# Fitting a helical minibinder to lumazine synthase

This site on bacterial 6,7-dimethyl-8-ribityllumazine synthase poses a mixed chemical problem. Leucines lie among acidic and polar side chains on a helical surface, next to a serine-bearing strand. A binder has to cover the nonpolar surface while compensating the polar groups it removes from water.

Every structure and outcome here is computed, and none of the binders has been made or measured.

Target sequence: MSHALKCKINSSWKIGVVTSRFNDEITTKLLEGALNKLTELGMTTEQILSVSVPGAYEIPLAAKWLLEKECAGIIALGAVIRGETSHYDYVCSAVERGCTTLQLEYGSPVVFGVLTTDNESQAINRIGGLHGHKGEDAAAILIEMLNLKESLTTPKTKEKKGDRLQNNHNEFIS

Starting binder, 75 residues: MSDYDYPNMSEAEVEALARRVKRERRRARSYREYDYYQNLLVYLYVVLKAMRAGDRLAERRARAAARRVVELYRQ

Folding the sequences together gives this model.
């Protein structure tokens, strides 16, 4: 459910989007939803570093490189369908663990927009079908998490908001 | 590709351009070329979605984003 509160776009944010090329019909639609949502929220093309990788397994390393380029957060987009790879469980576990590890290592959201389904029909239902749009949701989640991070990590704990017009020489000196 | 930068393409013209871009993405031989066509294709789909919804602000934003992708690639 993408019932998002009002969120602001910080013009200084750079956002990384990593899209796997395997299952590119599906992953293109994931990217469409993500970029549509970011555009709707007011993010500019200059703020988005959108790259592709061969498959979902390569997503975490590319996400790491984008975080090292100071992206404020990452949207990870991929499609892993059971029966298309003999290593389905390995790939899903690797991508999930990698993205989770990066979030905690960098203190930045790495939103998991990777479809892990039993068949192609299930994946299609999550890119605008019966079950919403995973790419749009991932972008919305990213922006909400970035807003939450800013609200929790803002360093002005000693500044009072209510009396700024009266506050010309109080003890808080910046 | 240079044909994209006209400001008043119809829905049919955008659809035709998207089909051409999709073919070029399939023929891409480098990572840089693939990502260019992918990003352009995706914004053309966003343009089409906005046109079909009658959302002129979303359409204007999506067209600007598509144009910017082309500009950045030429650098």
């Amino acid at each position: 459910m993408s019932h998002a509160l009002k969120c602001k776009i910080n013009s200084s944010w750079k956002i990384g989007v990593v899209t796997s090329r395997f299952n590119d019909e599906i992953t293109t639609k994931l990217l469409e939803g993500a970029l549509n949502k970011l555009t709707e929220l007011g993010m500019t093309t200059e703020q988005i570093l959108s790259v592709s990788v061969p498959g979902a397994y390569e997503i975490p390393l590319a996400a790491k490189w984008l975080l090292e380029k100071e992206c404020a957060g990452i949207i990870a987009l991929g499609a892993v369908i059971r029966g298309e790879t003999s290593h389905y469980d390995y790939v899903c576990s690797a991508v999930e663990r990698g993205c989770t590890t990066l979030q905690l290592e960098y203190g930045s959201p790495v939103v998991f927009g990777v479809l892990t389904t039993d068949n192609e029909s299930q994946a299609i239902n999550r890119i605008g079908g019966l079950h919403g749009h995973k790419g749009e949701d991932a972008a919305a989640i990213l922006i909400e998490m970035l807003n939450l991070k800013e609200s929790l990590t803002t360093p002005k704990t000693k500044e009072k908001k209510g009396d700024r017009l009266q506050n010309n020489h109080n003890e808080f000196i910046s | 590709m240079s044909d994209y930068d006209y400001p008043n393409m119809s829905e049919a013209e955008v659809e035709a351009l998207a089909r051409r871009v999709k073919r070029e993405r399939r023929r891409a031989r480098s990572y840089r070329e693939y990502d260019y066509y992918q990003n352009l294709l995706v914004y053309l789909y966003v343009v089409l979605k906005a046109m079909r919804a009658g959302d002129r602000l979303a359409e204007r934003r999506a067209r600007a984003a598509a144009r910017r992708v082309v500009e950045l690639y030429r650098q």

Target residues are labelled as such, and all others belong to the binder. Each candidate is made from the running best, initially the starting binder.

## 1. Valine in place of Leu41

Leu41, in helix 2, only grazes target Thr28. Carrying valine here, the binder is predicted to attach less firmly.

Val41 makes no steady contact, and Tyr45 stops resting against target Thr28. Leucine may help position the tyrosine, one helical turn away.

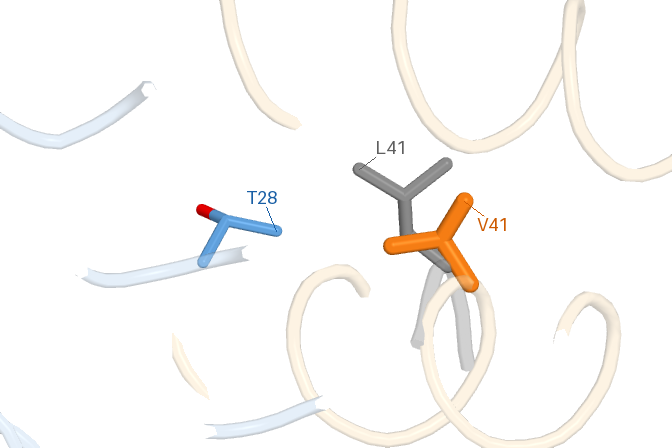
Valine (orange) in place of Leu41 (gray), with target Thr28 (blue). Here and below, any dashes link polar atoms that lie close in one sampled model; the text goes by what most predictions agree on, which may be fewer bonds.

## 2. Glutamine in place of Tyr45

Tyr45, in helix 2, lies against target Thr28 and Glu32. With glutamine, the binder is expected to be about as tight as the running best.

Gln45 only brushes those residues, so the ring's packing seems dispensable in this setting. With no gain, tyrosine stays.

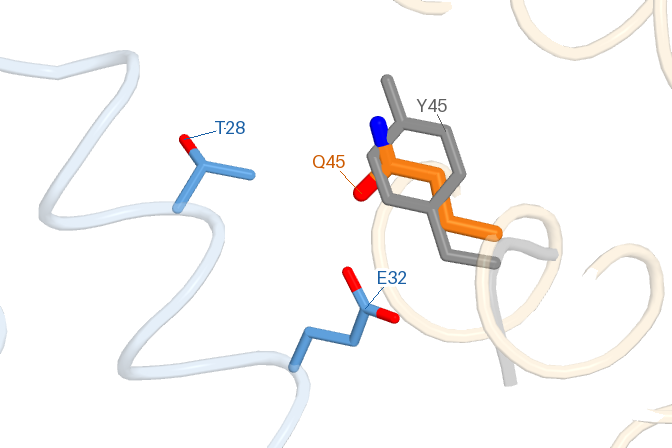
Glutamine in place of Tyr45, with target Thr28 and Glu32.

## 3. Serine in place of Tyr43

Tyr43, in helix 2, covers target Leu35. The binder bearing serine underperforms the running best in the predictions.

Ser43 has no lasting contact with the target. It is probably too short and polar to shield the leucine as the ring does.

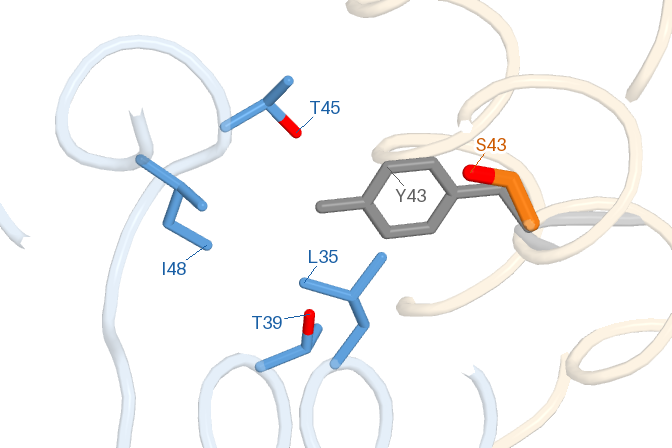
Serine in place of Tyr43, with target Leu35, Thr39, Thr45 and Ile48.

## 4. Glycine in place of Asp3, histidine in place of Arg74

Neither Asp3, in a loop, nor Arg74, in helix 3, steadily touches the target. With both substitutions introduced, predicted affinity rises, and this candidate becomes the running best.

The new residues make no steady contacts either. The interface does not explain the gain, and neither substitution can be credited alone.

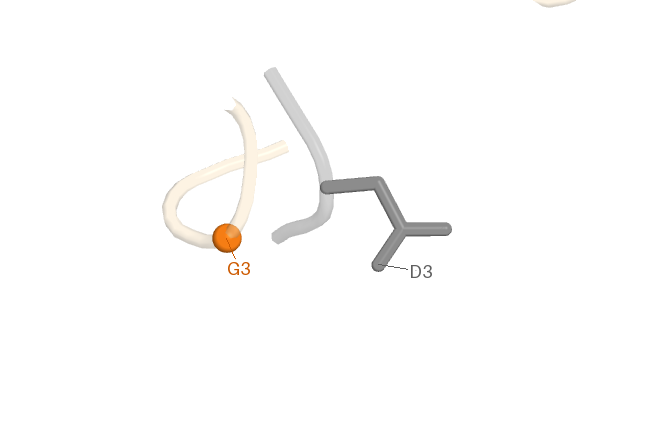
Glycine in place of Asp3, with no target residue near enough to draw.

## 5. Glutamine in place of Arg25

Arg25 reaches from helix 1 to hydrogen-bond with target Thr28. The glutamine variant is predicted to perform on par with the running best, which is retained.

Gln25 finds no steady partner. Lys22 loses its salt bridge to target Glu25, Gln38 its packing against target Leu31, and Asn39 its bond to the backbone of target Ser50. Leu72 gains contact with target Thr45, perhaps partly compensating.

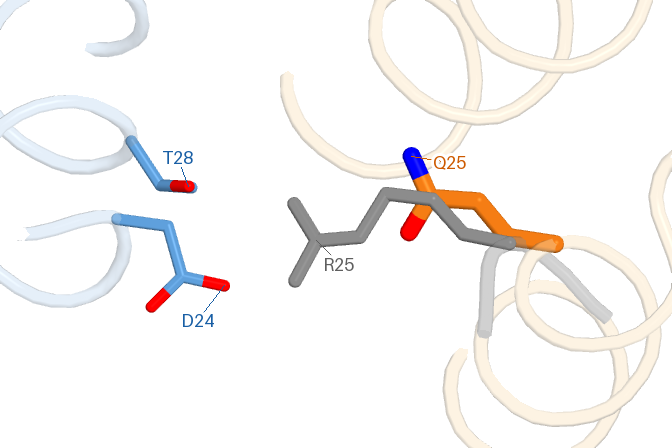
Glutamine in place of Arg25, with target Asp24 and Thr28.

## 6. Threonine in place of Asn39

Asn39, in helix 2, hydrogen-bonds to the backbone and side chain of target Ser50. Assessed with threonine, the modelled binder outperforms the running best and replaces it.

Thr39 merely skims target Leu35 and Ser50. Arg25 gains a salt bridge to target Asp24 and Leu72 meets target Thr45, while Lys49 loses its bridge to target Glu136 and Arg61 its bond to the backbone of target Glu40. Asparagine's bonds may not repay the cost of stripping water from its amide, though these scattered changes leave the cause uncertain.

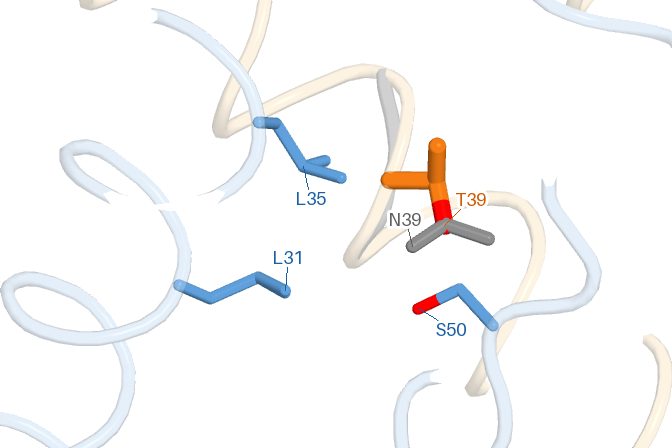
Threonine in place of Asn39, with target Leu31, Leu35 and Ser50.

## 7. Aspartate in place of Tyr34

Tyr34, in helix 2, rests against target Arg21 and Ser52. Carrying aspartate, the binder is expected to attach less firmly.

Asp34 hardly reaches either. The Arg25 bridge to target Asp24 disappears, as does a hydrogen bond from Gln38 to target Thr28. A negative charge near the target's arginine apparently cannot replace a broad ring.

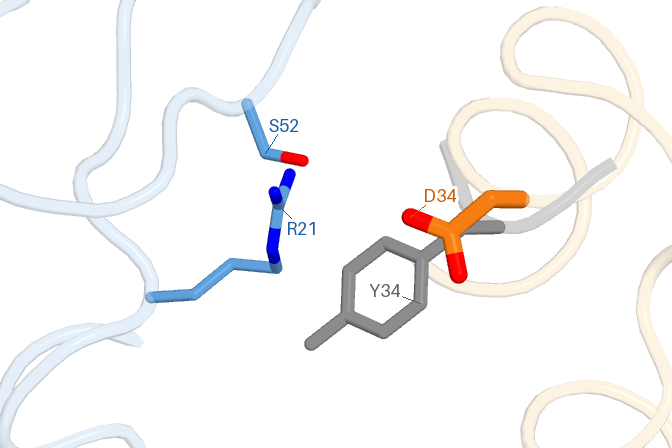
Aspartate in place of Tyr34, with target Arg21 and Ser52.

## 8. Lysine in place of Arg68

Arg68, in helix 3, lies along target Thr45 and Glu46, forming a salt bridge with the latter. Lysine gives a binder predicted to be about as tight as the running best.

Lys68 preserves these contacts, and Lys49 regains its bridge to target Glu136. Either long, positive side chain seems adequate, and arginine stays.

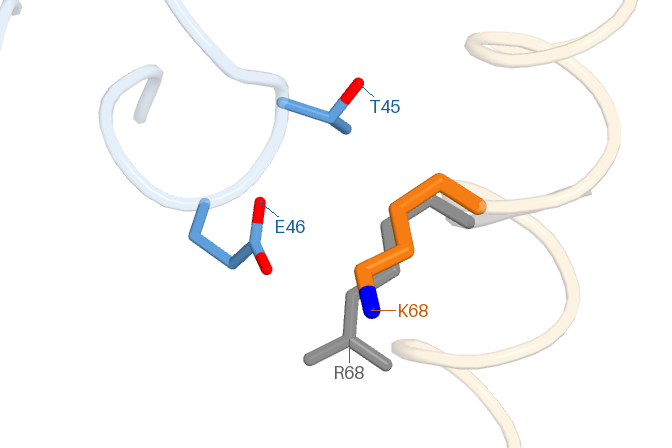
Lysine in place of Arg68, with target Thr45 and Glu46.

## 9. Proline in place of Leu72

Leu72, in helix 3, also sits against target Thr45 and Glu46. The binder bearing proline is computed to underperform the running best by a wide margin.

Pro72 has no steady contact, although the Lys49 bridge to target Glu136 returns. Proline lacks the backbone amide hydrogen used in helical bonding, so it probably distorts this end of the helix.

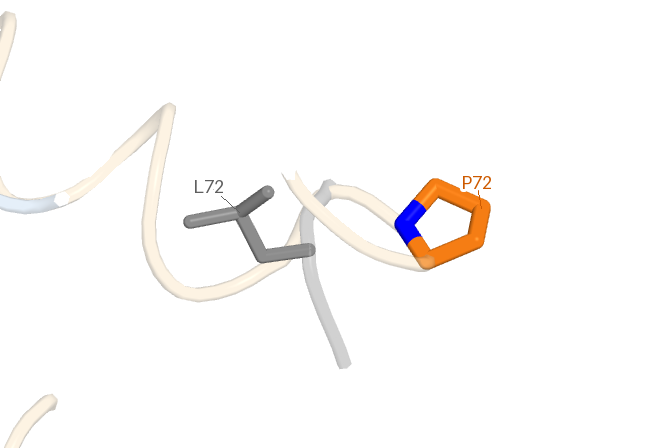
Proline in place of Leu72, with the old binder overlaid on the new pose and no target residue near enough to draw.

## 10. Methionine in place of Asp35

Asp35, in helix 2, contacts target Val51 and Ser52 and hydrogen-bonds to that serine's backbone and side chain. With methionine introduced, predicted affinity falls sharply.

Met35 lies along target Ser50, Val51 and Ser52 but makes neither bond. Tyr34 loses its packing, and Arg25 its bridge to target Asp24. Tyr31 gains a bond to the backbone of target Ser52, and Val46 meets target Glu32. Nonpolar bulk seems a poor exchange for a short polar anchor on this strand.

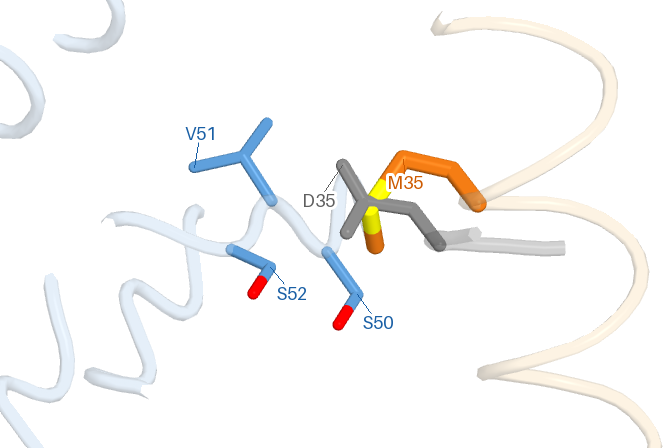
Methionine in place of Asp35, with target Ser50, Val51 and Ser52.

## 11. Glutamine in place of Leu72

Leu72 offers nonpolar contact to target Thr45 and Glu46. Against the target, the glutamine variant is predicted to perform on par with the running best, so leucine remains.

Gln72 hydrogen-bonds to target Thr45 and rests on target Glu46. Tyr43 and Val69 gain packing against target Thr45, while Arg68 loses packing against target Glu46 and Gln38 its bond to target Thr28. Position 72 may need helix compatibility more than hydrophobicity.

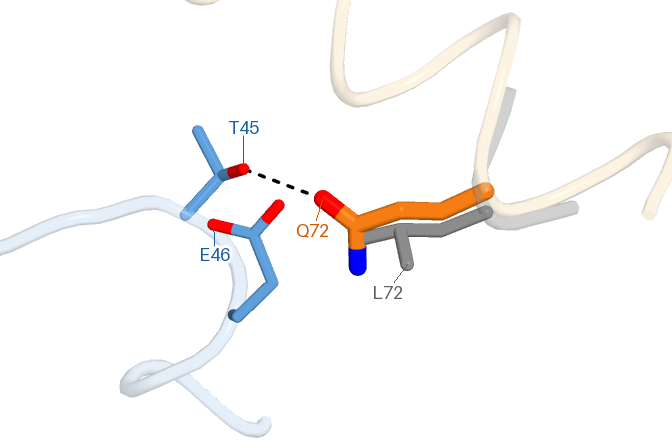
Glutamine in place of Leu72, with target Thr45 and Glu46.

## 12. Arginine in place of Lys49

In the running best, Lys49 of helix 2 makes only glancing contact with target Glu32 and Glu136. Assessed with arginine, the modelled binder performs about the same, and lysine is kept.

Arg49 forms a salt bridge with target Glu136, and Arg61 bonds to the backbone of target Glu40. Losing the links from Arg25 to target Asp24 and from Gln38 to target Thr28 may offset these gains.

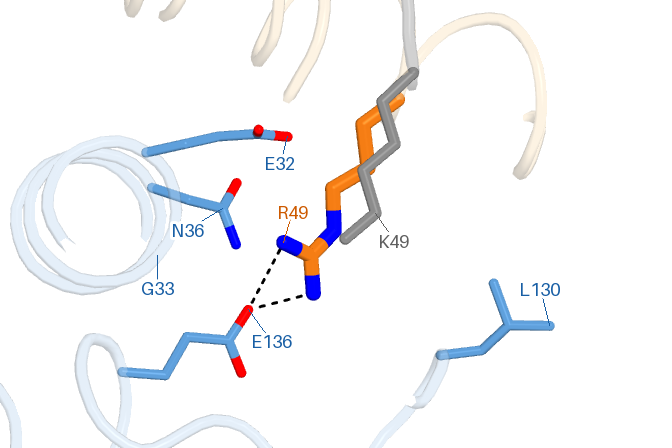
Arginine in place of Lys49, with target Glu32, Asn36 and Glu136 among the residues drawn.

## 13. Histidine in place of Asp35

Asp35 touches target Val51 and bonds to both the backbone and hydroxyl of target Ser52. Carrying histidine, the binder is predicted to attach less firmly.

His35 keeps the valine contact and backbone bond but misses the hydroxyl. Tyr34 loses its link to target Ser52, Arg25 to target Asp24, and Gln38 to target Thr28, while Val46 meets target Glu32 and Val69 meets target Thr45. Retaining part of the hydrogen bonding may explain why histidine costs less than methionine.

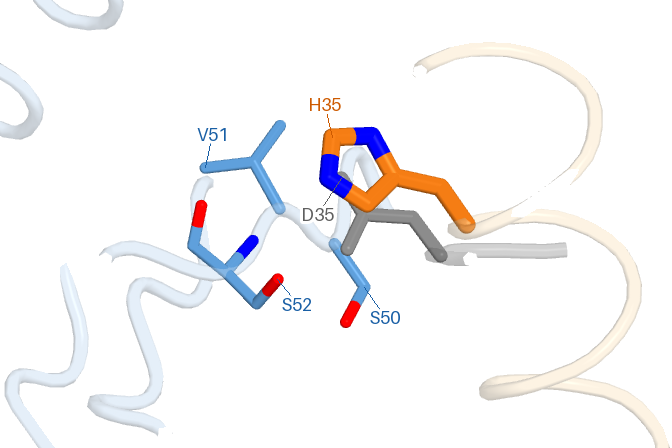
Histidine in place of Asp35, with target Ser50, Val51 and Ser52.

## 14. Isoleucine in place of Val69

Val69, in helix 3, just reaches target Thr45. Isoleucine gives a binder expected to be looser than the running best.

Ile69 packs more fully against that threonine, while Gln38 loses its bond to target Thr28. That bond also vanishes in neutral candidates, so the contacts do not clearly explain the decline.

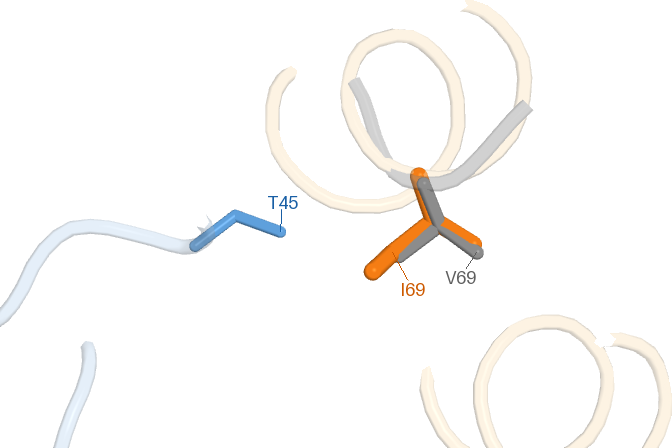
Isoleucine in place of Val69, with target Thr45.

## 15. Leucine in place of Val42

Val42, in helix 2, nestles among target Leu31, Glu32 and Leu35. The binder bearing leucine falls far below the running best in the predictions.

It cannot be placed reliably on the target, so its contacts are unknown. Plausibly, valine already fills the space and leucine crowds the helices apart.

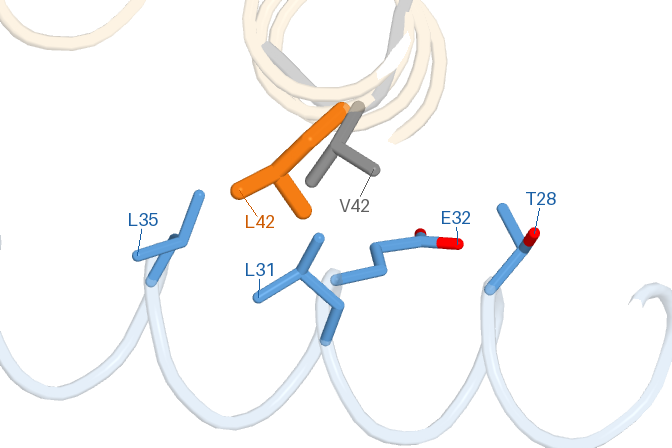
Leucine in place of Val42, overlaid on the earlier design's pose, with target Thr28, Leu31, Glu32 and Leu35.

## 16. Valine in place of Ala58

Ala58, in helix 3, has no steady target contact. With valine introduced, computed affinity rises, making this candidate the running best.

Val58 rests against target Glu40, Arg61 bonds to the backbones of target Thr39 and Glu40, and Lys49 bridges to target Glu136. Arg25 releases target Asp24, and Leu72 leaves target Thr45 and Glu46. The added bulk may seat this part of helix 3 more favorably.

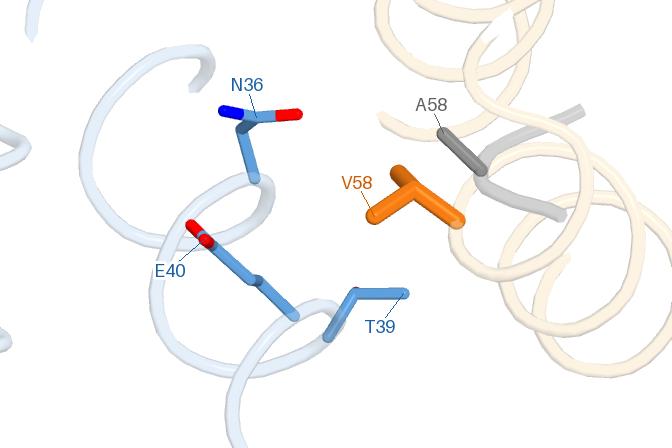
Valine in place of Ala58, with target Asn36, Thr39 and Glu40.

## 17. Alanine in place of Tyr34, glutamine in place of Tyr45

In helix 2, Tyr34 lies against target Arg21 and Ser52, and Tyr45 against target Thr28 and Glu32. The double variant is predicted to perform far worse than the running best.

Ala34 has no steady contact, and Gln45 retains only target Glu32. Arg25 trades its bond to target Thr28 for a bridge to target Asp24. Candidates 2 and 7 suggest that losing Tyr34 matters more, but alanine is not assessed alone, and the substitutions may compound each other.

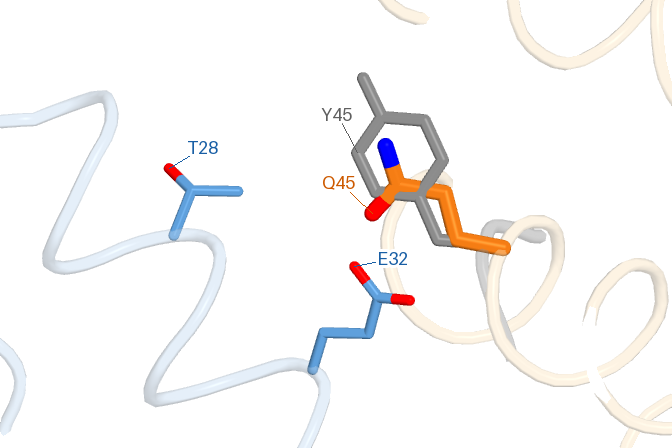
Glutamine in place of Tyr45, with target Thr28 and Glu32.

## What the target asks of a binder

Candidate 16 is the best overall, carrying Gly3, Thr39, Val58 and His74. Its computed performance is far better than the starting binder's, and its interface is predicted with confidence.

Final sequence: MSGYDYPNMSEAEVEALARRVKRERRRARSYREYDYYQTLLVYLYVVLKAMRAGDRLVERRARAAARRVVELYHQ

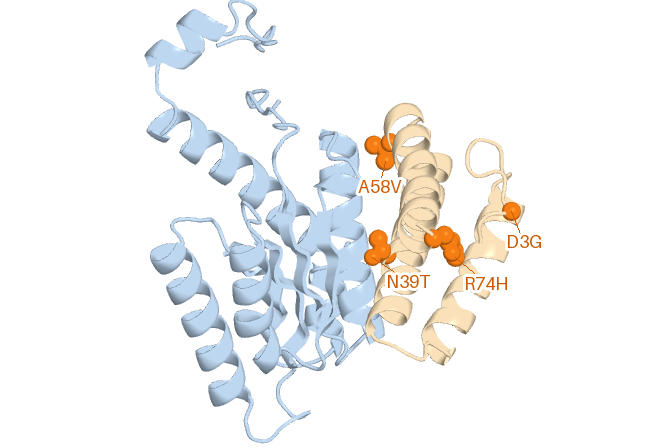
The final complex, with the target pale blue, the binder pale orange and side chains that differ from the start as orange spheres.

The predictions favor an interface built on helix 2. Toward the target's strand, they prefer Asp35, hydrogen-bonded to target Ser52, and the Tyr34 ring against target Arg21 and Ser52. On the target's helical surface, they prefer compact Val42 by target Leu31 and Leu35, aromatic Tyr43 over target Leu35, and Leu41 in apparent support. Threonine suits position 39 better than asparagine, despite giving up hydrogen bonds.

On helix 3, they favor valine at 58 beside target Glu40 and accept arginine or lysine at 68 opposite target Glu46. Glutamine is tolerated singly at 25, 45 or 72, as is arginine at 49. Gly3 and His74 are supported only as a pair.

The predictions argue against small replacements for Tyr34 or Tyr43, bulkier residues at 42 or 69, proline at 72, and side chains at 35 that sacrifice hydrogen bonds to target Ser52.